Our starting design was an antibody Fv, modelled against a zinc ribbon domain-containing protein from Burkholderiales. Every structure here was computed, as was every verdict on whether a swap helped or hurt binding; nothing was measured.

The target sequence: MKIKSITNQHRRDFTAVYECQHCGHEQKGDGYDDAYFHEKVIPAMKCASCGKDGNEVTSVPSVPAHAVL

The starting design: VH: QVQLVQSGAEVKKPGASVKVSCKASGYTFTNYRINWMRQAPGQGLEWMGWILGNEGYAKYADKFQGRVTFTLDTSISTAYMELSRLRSDDTAVYYCARGDNYGAEGADYWGQGTLVTVSS VL: DVVMTQSPLSLPVTLGQPASISCRSSQSLVLSDGDTYLHWYLQKPGQSPQLLIYKVSNRFSGVPDRFSGSGSGTDFTLKISRVEAEDVGVYYCMQNRLGRPTFGQGTKLEIK

Predicted complex (target, then binder):
């Protein structure tokens, strides 16, 4: 999953709409605004629709990794 | 059928630790969180924190920060709560309860509770 | 923390009569997504709590339609249109703003 939008926040606690990179499914969830949560927890979130997370290799067309750099 | 089955009652001395288990069945364990609550004798409900069933990320109520640890064993669909440095006012029934990631449905299915008695 | 205040704390009711329980929050529970994460639970004697109402007014699966919830902002109400013997227990409201739930003190409903 990745953050689509932050819906509410107080200090570091937030709620967000998360979006699946594989199927586009959206789901709400809690979050914490620090590097660990953004870099480790969010990419490991599984989509409730397709079961995939953001760390899996995807067939979705995207900019090649070297082009992002 | 969604079911949460907790470990049995425990008697502890002040200064000890306790570990309560919560075995889930009837749903995809990694798609939900487990909340932990407690209820002292004759008192109301108190939220202790929750753990996400997938990543094991935990949030703790401020009162318990530094004394409580939540863990998972996803291979057996089980959540654990460990409370350390026990004192007599930790005597309570401890509950696990399933929740969605947003709290939109609240804590919908609850375990049967685990009585922890702390006495000298 | 969001403080939840219930009234009354003790509610003796005659069978077949209506009952009403109030819950107030120290902060507005309305979120930017338009949802209000206020929930109601019943703890029957000797049992675990059970979910009755979620997000103010939605009955959980298997909850009889004599239970209804209403309110907005900081003021919320649980109503039982006709109290039955099985409704005895302690009722709790709970808020879940930003993933940090807090409960009201409870309202003990008894048959007089």
């Amino acid at each position: 999953m990745k953050i689509k939008s932050i819906t509410n926040q107080h200090r570091r606690d937030f709620t967000a709409v998360y979006e699946c990179q594989h199927c586009g499914h959206e789901q709400k969830g809690d979050g914490y605004d620090d590097a660990y949560f953004h870099e480790k927890v969010i990419p490991a979130m599984k989509c409730a629709s397709c079961g995939k997370d953001g760390n899996e290799v995807t067939s979705v067309p995207s900019v090649p990794a070297h082009a992002v750099l | 059928q969604v079911q949460l089955v907790q470990s049995g009652a425990e008697v502890k001395k002040p200064g000890a630790s306790v570990k309560v288990s919560c075995k889930a069945s009837g749903y995809t364990f990694t798609n939900y969180r487990i909340n932990w609550m407690r209820q002292a004798p004759g008192q109301g409900l108190e939220w202790m924190g929750w753990i996400l069933g997938n990543e094991g990320y935990a949030k703790y109520a401020d009162k318990f920060q530094g004394r409580v640890t939540f863990t998972l064993d996803t291979s057996i669909s089980t959540a654990y709560m460990e409370l350390s440095r026990l004192r007599s006012d930790d005597t309570a029934v401890y509950y696990c309860a399933r929740g969605d990631n947003y709290g939109a449905e609240g804590a919908d299915y609850w375990g049967q509770g685990t009585l922890v008695t702390v006495s000298s | 923390d969001v403080v939840m205040t219930q009234s009354p704390l003790s509610l003796p009711v005659t069978l077949g009569q209506p009952a009403s329980i109030s819950c107030r929050s120290s902060q507005s529970l309305v979120l930017s997504d338009g949802d209000t994460y206020l929930h109601w639970y019943l703890q029957k004697p000797g049992q675990s709590p059970q979910l009755l109402i979620y997000k103010v007014s939605n009955r959980f699966s298997g909850v009889p339609d004599r239970f209804s919830g209403s309110g907005s902002g900081t003021d919320f109400t649980l109503k039982i249109s006709r109290v039955e013997a099985e409704d005895v227990g302690v009722y709790y409201c709970m808020q879940n703003r930003l993933g940090r739930p807090t409960f009201g003190q409870g309202t003990k409903l008894e048959i007089k």

Numbering runs sequentially along each chain rather than by an antibody scheme. Binder residues carry VH or VL, and the rest belong to the target.

On the heavy side, VH E55 and VH Y57 lay against a helical patch formed by F37, V41 and A44, and VH N54 hydrogen-bonded to the backbone of A44. VH Y102 rested on G29 in a strand. On the light side, VL L31 and VL S32 met N8 and T7, while VL L98 covered N8, Q9, H10, D13 and F14. Salt bridges joined VH R33 to D30, VH K59 and VL R100 to D13, and VL D33 and VL D35 to K28.

Each round was built on, and compared with, the best design so far, which we'll call the baseline.

## Round 1: VH K59N

With VH K59N, in CDR-H2, predicted affinity decreased. The lysine had formed a salt bridge with D13, which a short, neutral asparagine cannot do. That loss was the likely cause, though the variant could not be placed reliably on the target.

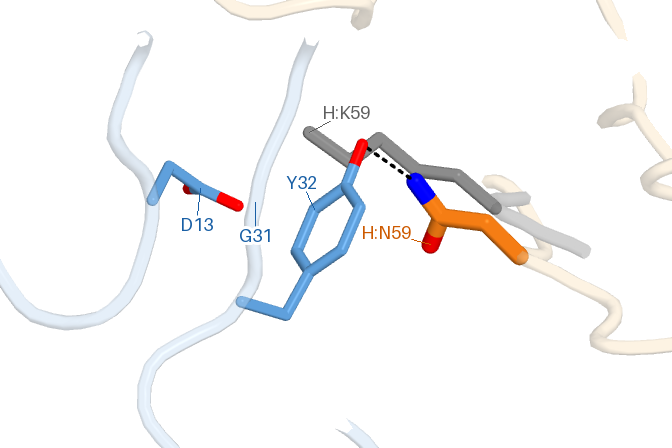
VH K59N near target D13, G31 and Y32, with the old side chain gray, the new one orange and target residues blue. Only one of the repeated predictions is pictured each time, with dashes for its possible hydrogen bonds; the text follows the consensus of the predictions, so the two can differ.

## Round 2: VL F60A

VL F60A, in CDR-L2, came out ahead in the prediction and became the baseline. Neither side chain held a steady contact with the target. Elsewhere, VH Y57 gained a hydrogen bond to D34, and VH Y102 reached Y18 and the backbone of K46, while VL D33 lost its salt bridge to K28. The benefit was presumably indirect, and the contacts did not reveal how it arose.

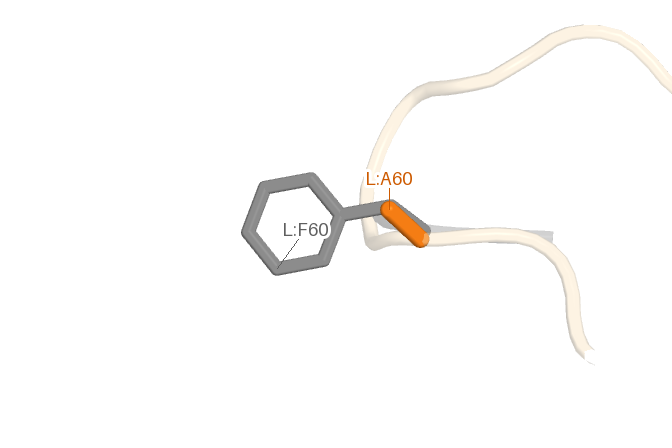
VL F60A, with the old binder laid onto the new pose and no target residue close enough to draw.

## Round 3: VH E55K

Computed binding went down sharply with VH E55K. This CDR-H2 glutamate had leaned on V41 and A44, and the lysine variant had no trustworthy pose. Reversing the charge may have been unwelcome near target lysines such as K40, although the glutamate had shown no salt bridge.

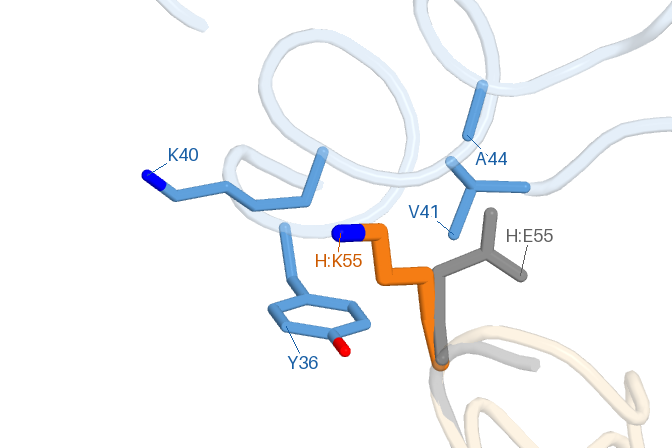
VH E55K beside target Y36, K40, V41 and A44.

## Round 4: VH Y57S and VL D33N

Together, VH Y57S and VL D33N underperformed badly in silico. The CDR-H2 tyrosine had spread across Y32, D34, Y36, F37 and V41, and the CDR-L1 aspartate had sat against T7 and K28. Afterwards the binding geometry was uncertain. Losing either the ring or the negative charge beside K28 could have hurt, and this round could not separate them.

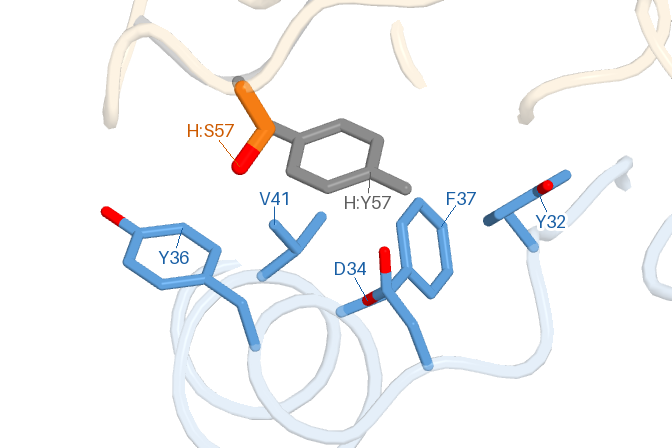
VH Y57S, laid onto the earlier design's pose, with target Y32, D34, Y36, F37 and V41.

## Round 5: VH Y102S

VH Y102S, in CDR-H3, brought a large decrease in predicted affinity. The tyrosine had contacted Y18, Q27, G29 and M45, with hydrogen bonds to the backbones of D30 and K46. No dependable complex emerged for serine, which was probably too small to span that surface.

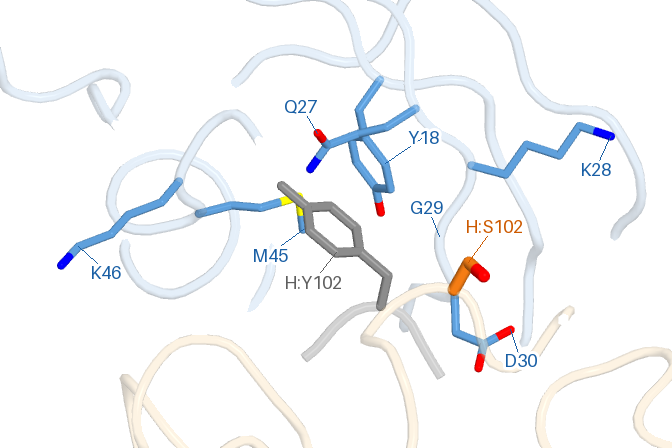
VH Y102S among target Y18, Q27, G29, D30, M45 and K46.

## Round 6: VH Y57G

On its own, VH Y57G came out far behind in the prediction. Glycine removed the ring that had covered Y32, Y36, F37 and V41, along with the hydroxyl available to D34, and the model offered no convincing pose. This largely aromatic patch appeared to need a broad partner, a reading that also fitted the serine in round 4.

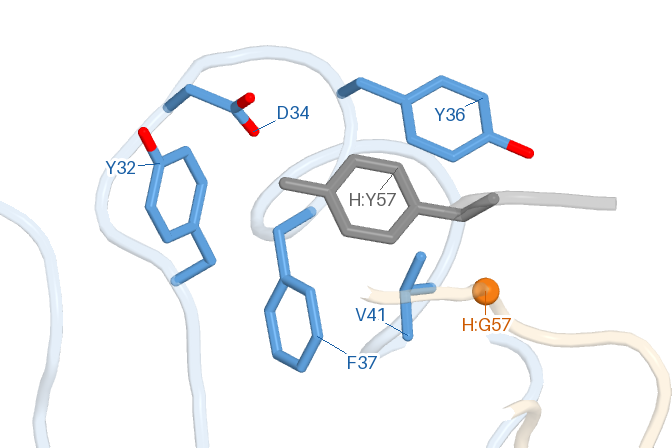
VH Y57G facing target Y32, D34, Y36, F37 and V41.

## Round 7: VH K59H and VL L98K

Computed binding went down when VH K59H was paired with VL L98K. The histidine touched Y32 in place of the old salt bridge to D13. In CDR-L3, leucine had lain against N8, D13 and F14, whereas lysine found no lasting partner. VL R100 also lost its packing against D13, though VH W50 picked up Y32 and VL R97 picked up G29. A looser hold around D13 was a plausible cause, with either swap potentially responsible.

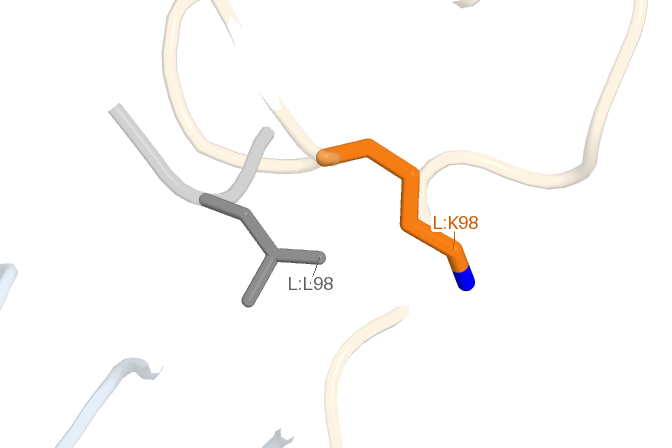
VL L98K, with the old binder laid onto the new pose and no target residue near enough to show.

## Round 8: VL R100H

VL R100H underperformed the baseline in silico. Arginine had both pressed against D13 and paired with its charge, while the shorter, mostly neutral histidine kept no steady contact. Its CDR-L3 neighbour VL L98 also came away from N8, D13 and F14, suggesting that the arginine helped seat the loop.

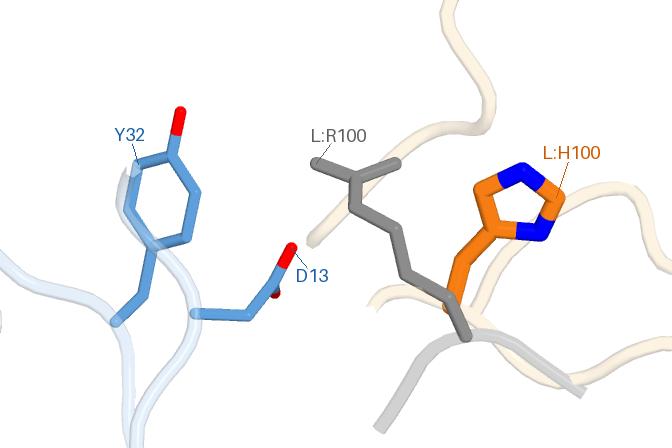
VL R100H near target D13 and Y32.

## Round 9: VL L98N

Predicted affinity decreased with VL L98N. Where leucine had fitted against N8, D13 and F14, asparagine only grazed N8, H10, D13 and T15. A new hydrogen bond from VL R97 to N8 evidently did not compensate. The two side chains are similar in size, so leucine's nonpolar surface probably mattered.

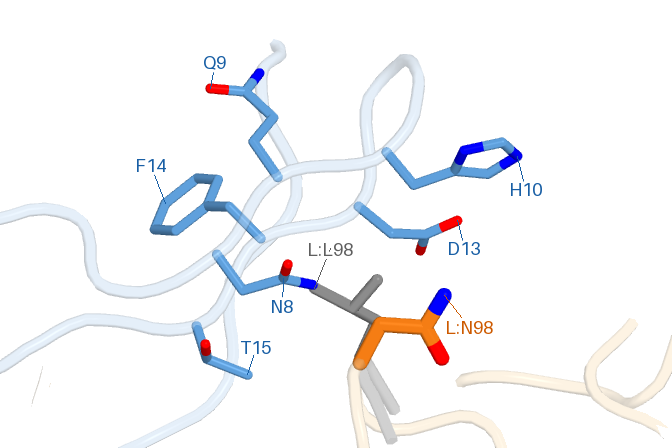
VL L98N against target N8, Q9, H10, D13, F14 and T15.

## Round 10: VL S32Y

VL S32Y, in CDR-L1, sent computed binding steeply down. Serine had nestled against T7 and hydrogen-bonded to its backbone. Such a close approach to a strand may have left no room for a ring, but the tyrosine variant's placement was too uncertain to confirm a clash.

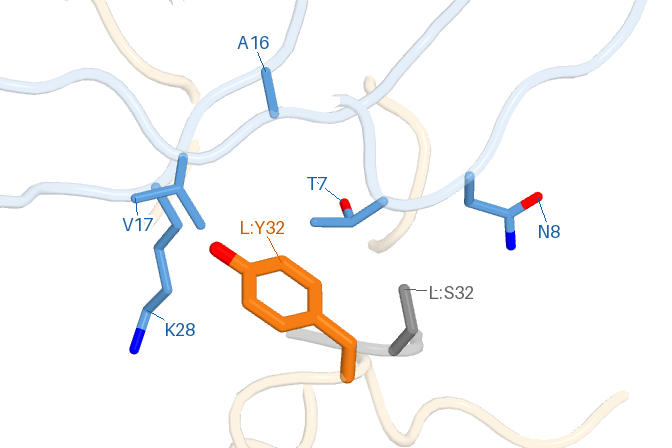
VL S32Y beside target T7, N8, A16, V17 and K28.

## Round 11: VH W50H and VH G53V

The CDR-H2 pair VH W50H and VH G53V outperformed the baseline in silico, and both were carried forward with VL F60A. Tryptophan had only brushed D30, and the histidine, glycine and valine made no consistent target contact. VL D33 regained its salt bridge to K28, while VH Y57 lost its hydrogen bond to D34 and VH Y102 lost its Y18 contact and D30 backbone bond. These shifts did not clearly explain the gain, and neither swap could be credited alone.

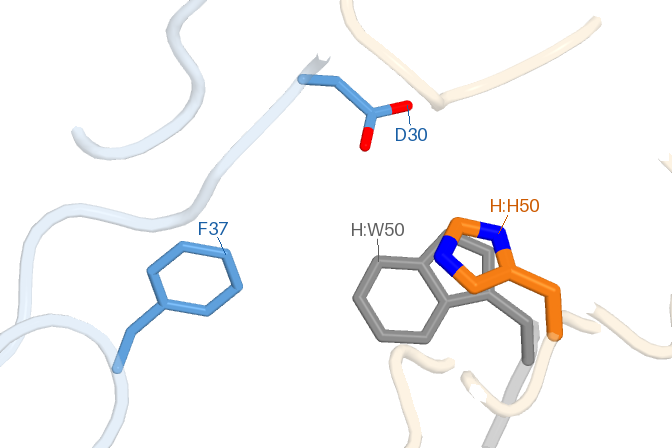
VH W50H near target D30 and F37.

## Round 12: VL L98Y and VL G99D

Combining VL L98Y with VL G99D put the design far behind in the prediction. The leucine had been covering N8, Q9, H10, D13 and F14, with the glycine just reaching D30. The variant had no reliable pose to inspect. Tyrosine may have been too bulky, or aspartate may have repelled D30 or strained the loop.

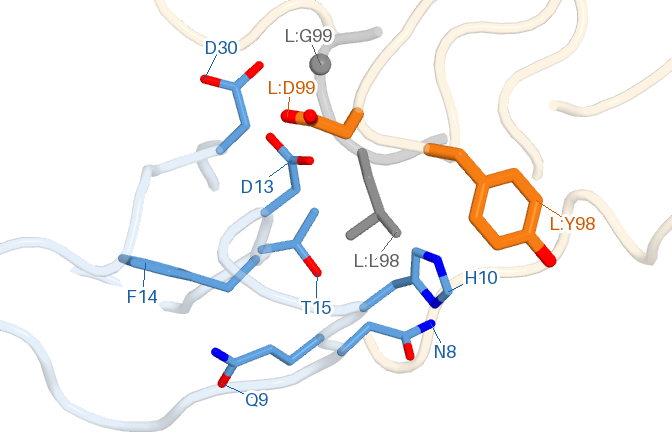
VL L98Y and VL G99D, laid onto the earlier design's pose, with target N8, Q9, H10, D13, F14 and D30.

## Round 13: VH N54I

Predicted affinity decreased greatly with VH N54I, in CDR-H2. Isoleucine preserved the contact with K46 but lost the hydrogen bond to the backbone of A44. Its side chain has no polar group to offer the end of that helix, which made the missing bond the likeliest explanation.

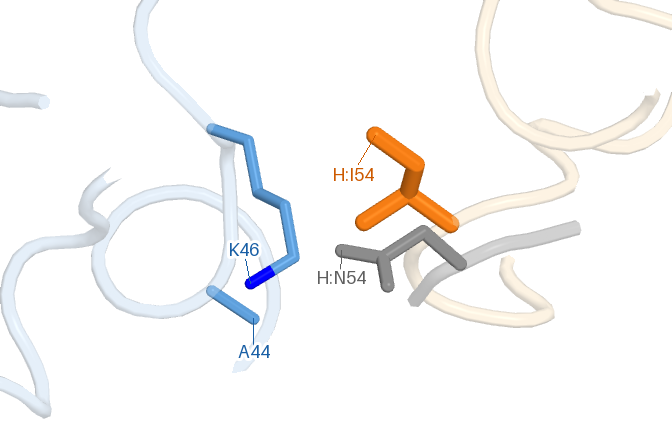
VH N54I beside target A44 and K46.

## Round 14: VL L98F

VL L98F came out behind in the prediction. Phenylalanine kept N8, Q9 and H10 but gave up D13 and F14, and VL L31 slipped off T15. Being nonpolar was apparently not enough, as leucine's branched shape seemed to suit these strands better than a flat ring.

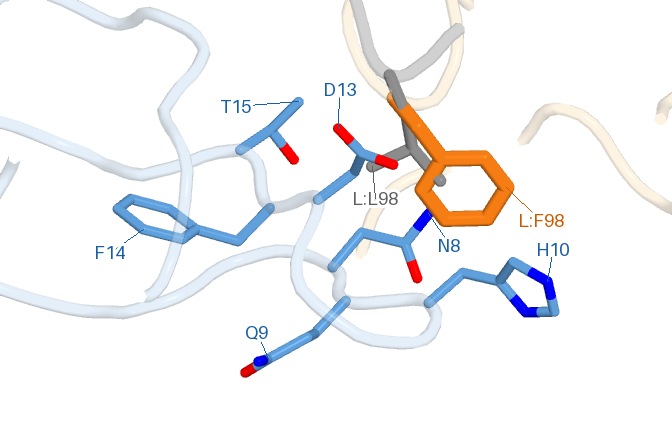
VL L98F against target N8, Q9, H10, D13, F14 and T15.

## Round 15: VH Y102F

With VH Y102F, predicted affinity increased, and the swap joined the baseline. By this stage the tyrosine had been resting only on M45. Phenylalanine settled instead against Y18, Q27 and G29 and restored the backbone-to-backbone hydrogen bond with D30. At K28, VL D33 traded its salt bridge for a backbone hydrogen bond, and VL D35 added close contact. Dropping the hydroxyl may have let the ring seat better, whereas serine in round 5 had discarded the ring altogether.

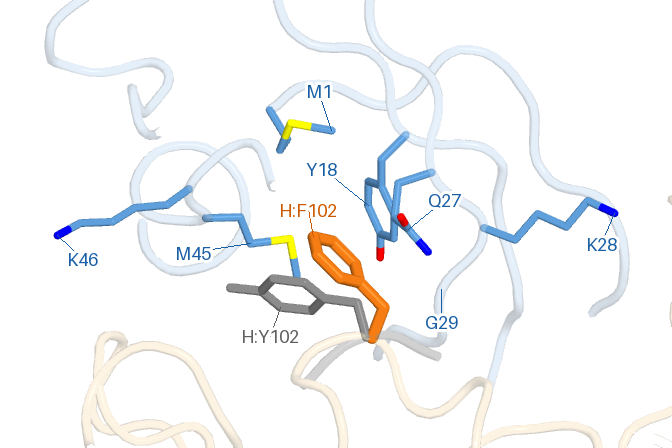
VH Y102F among target Y18, Q27, K28, G29, M45 and K46.

## Round 16: VH H50W and VL L98G

Computed binding went down with VH H50W and VL L98G. The restored tryptophan, like the histidine in this baseline, merely skimmed D30. Glycine reduced leucine's broad footprint to faint contact with D13 and T15. VH Y57 regained its bond to D34, but VH N54 left K46 and VH E55 left M45. Earlier rounds made the missing leucine the natural suspect, though the swaps were not tested apart.

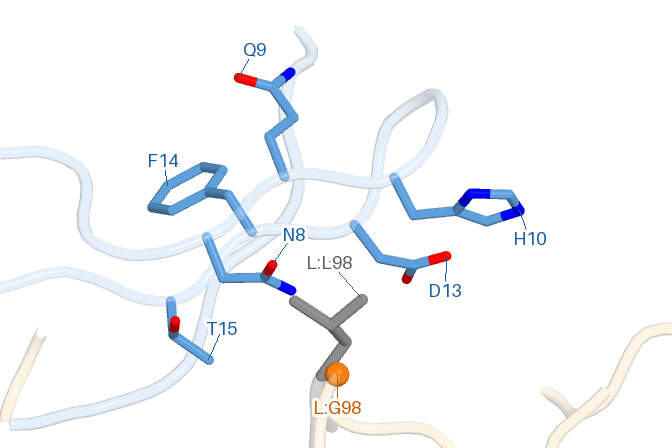
VL L98G facing target N8, Q9, H10, D13, F14 and T15.

## The final design

The best of the series was the round 15 design, carrying VL F60A, VH W50H, VH G53V and VH Y102F. It came out far ahead of the start in the prediction.

Its sequence: VH: QVQLVQSGAEVKKPGASVKVSCKASGYTFTNYRINWMRQAPGQGLEWMGHILVNEGYAKYADKFQGRVTFTLDTSISTAYMELSRLRSDDTAVYYCARGDNFGAEGADYWGQGTLVTVSS VL: DVVMTQSPLSLPVTLGQPASISCRSSQSLVLSDGDTYLHWYLQKPGQSPQLLIYKVSNRASGVPDRFSGSGSGTDFTLKISRVEAEDVGVYYCMQNRLGRPTFGQGTKLEIK

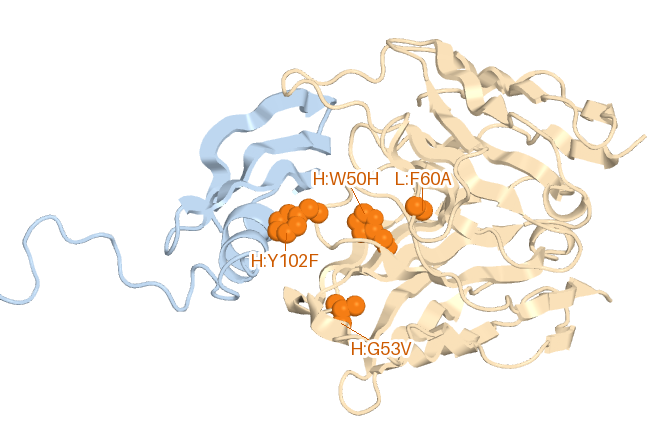
The whole final complex, with the target pale blue, the binder pale orange and side chains that differ from the start as orange spheres.

## What this target wants

So what did the predictions favor? On the helical patch, they favored a broad aromatic at VH 57 over Y36, F37 and V41, a hydrogen-bonding asparagine at VH 54 for the backbone of A44, and glutamate over lysine at VH 55. On the strands, they favored a ring at VH 102, preferably phenylalanine, a small serine at VL 32 beside T7, and leucine at VL 98, where every design with a replacement fell behind.

They also favored matched charges, with VH K59 and VL R100 facing D13. The salt bridges from VH R33 to D30 and from VL D35 to K28 were present in the final model too, though neither binder residue was varied. Some gains came from swaps with little or no target contact, so such positions deserved attention as well.

The changes to avoid, by these predictions, were stripping away the rings at VH 57 and VH 102, removing positive charge near D13, and putting bulky or nonpolar side chains where small polar ones bonded to the target's backbone.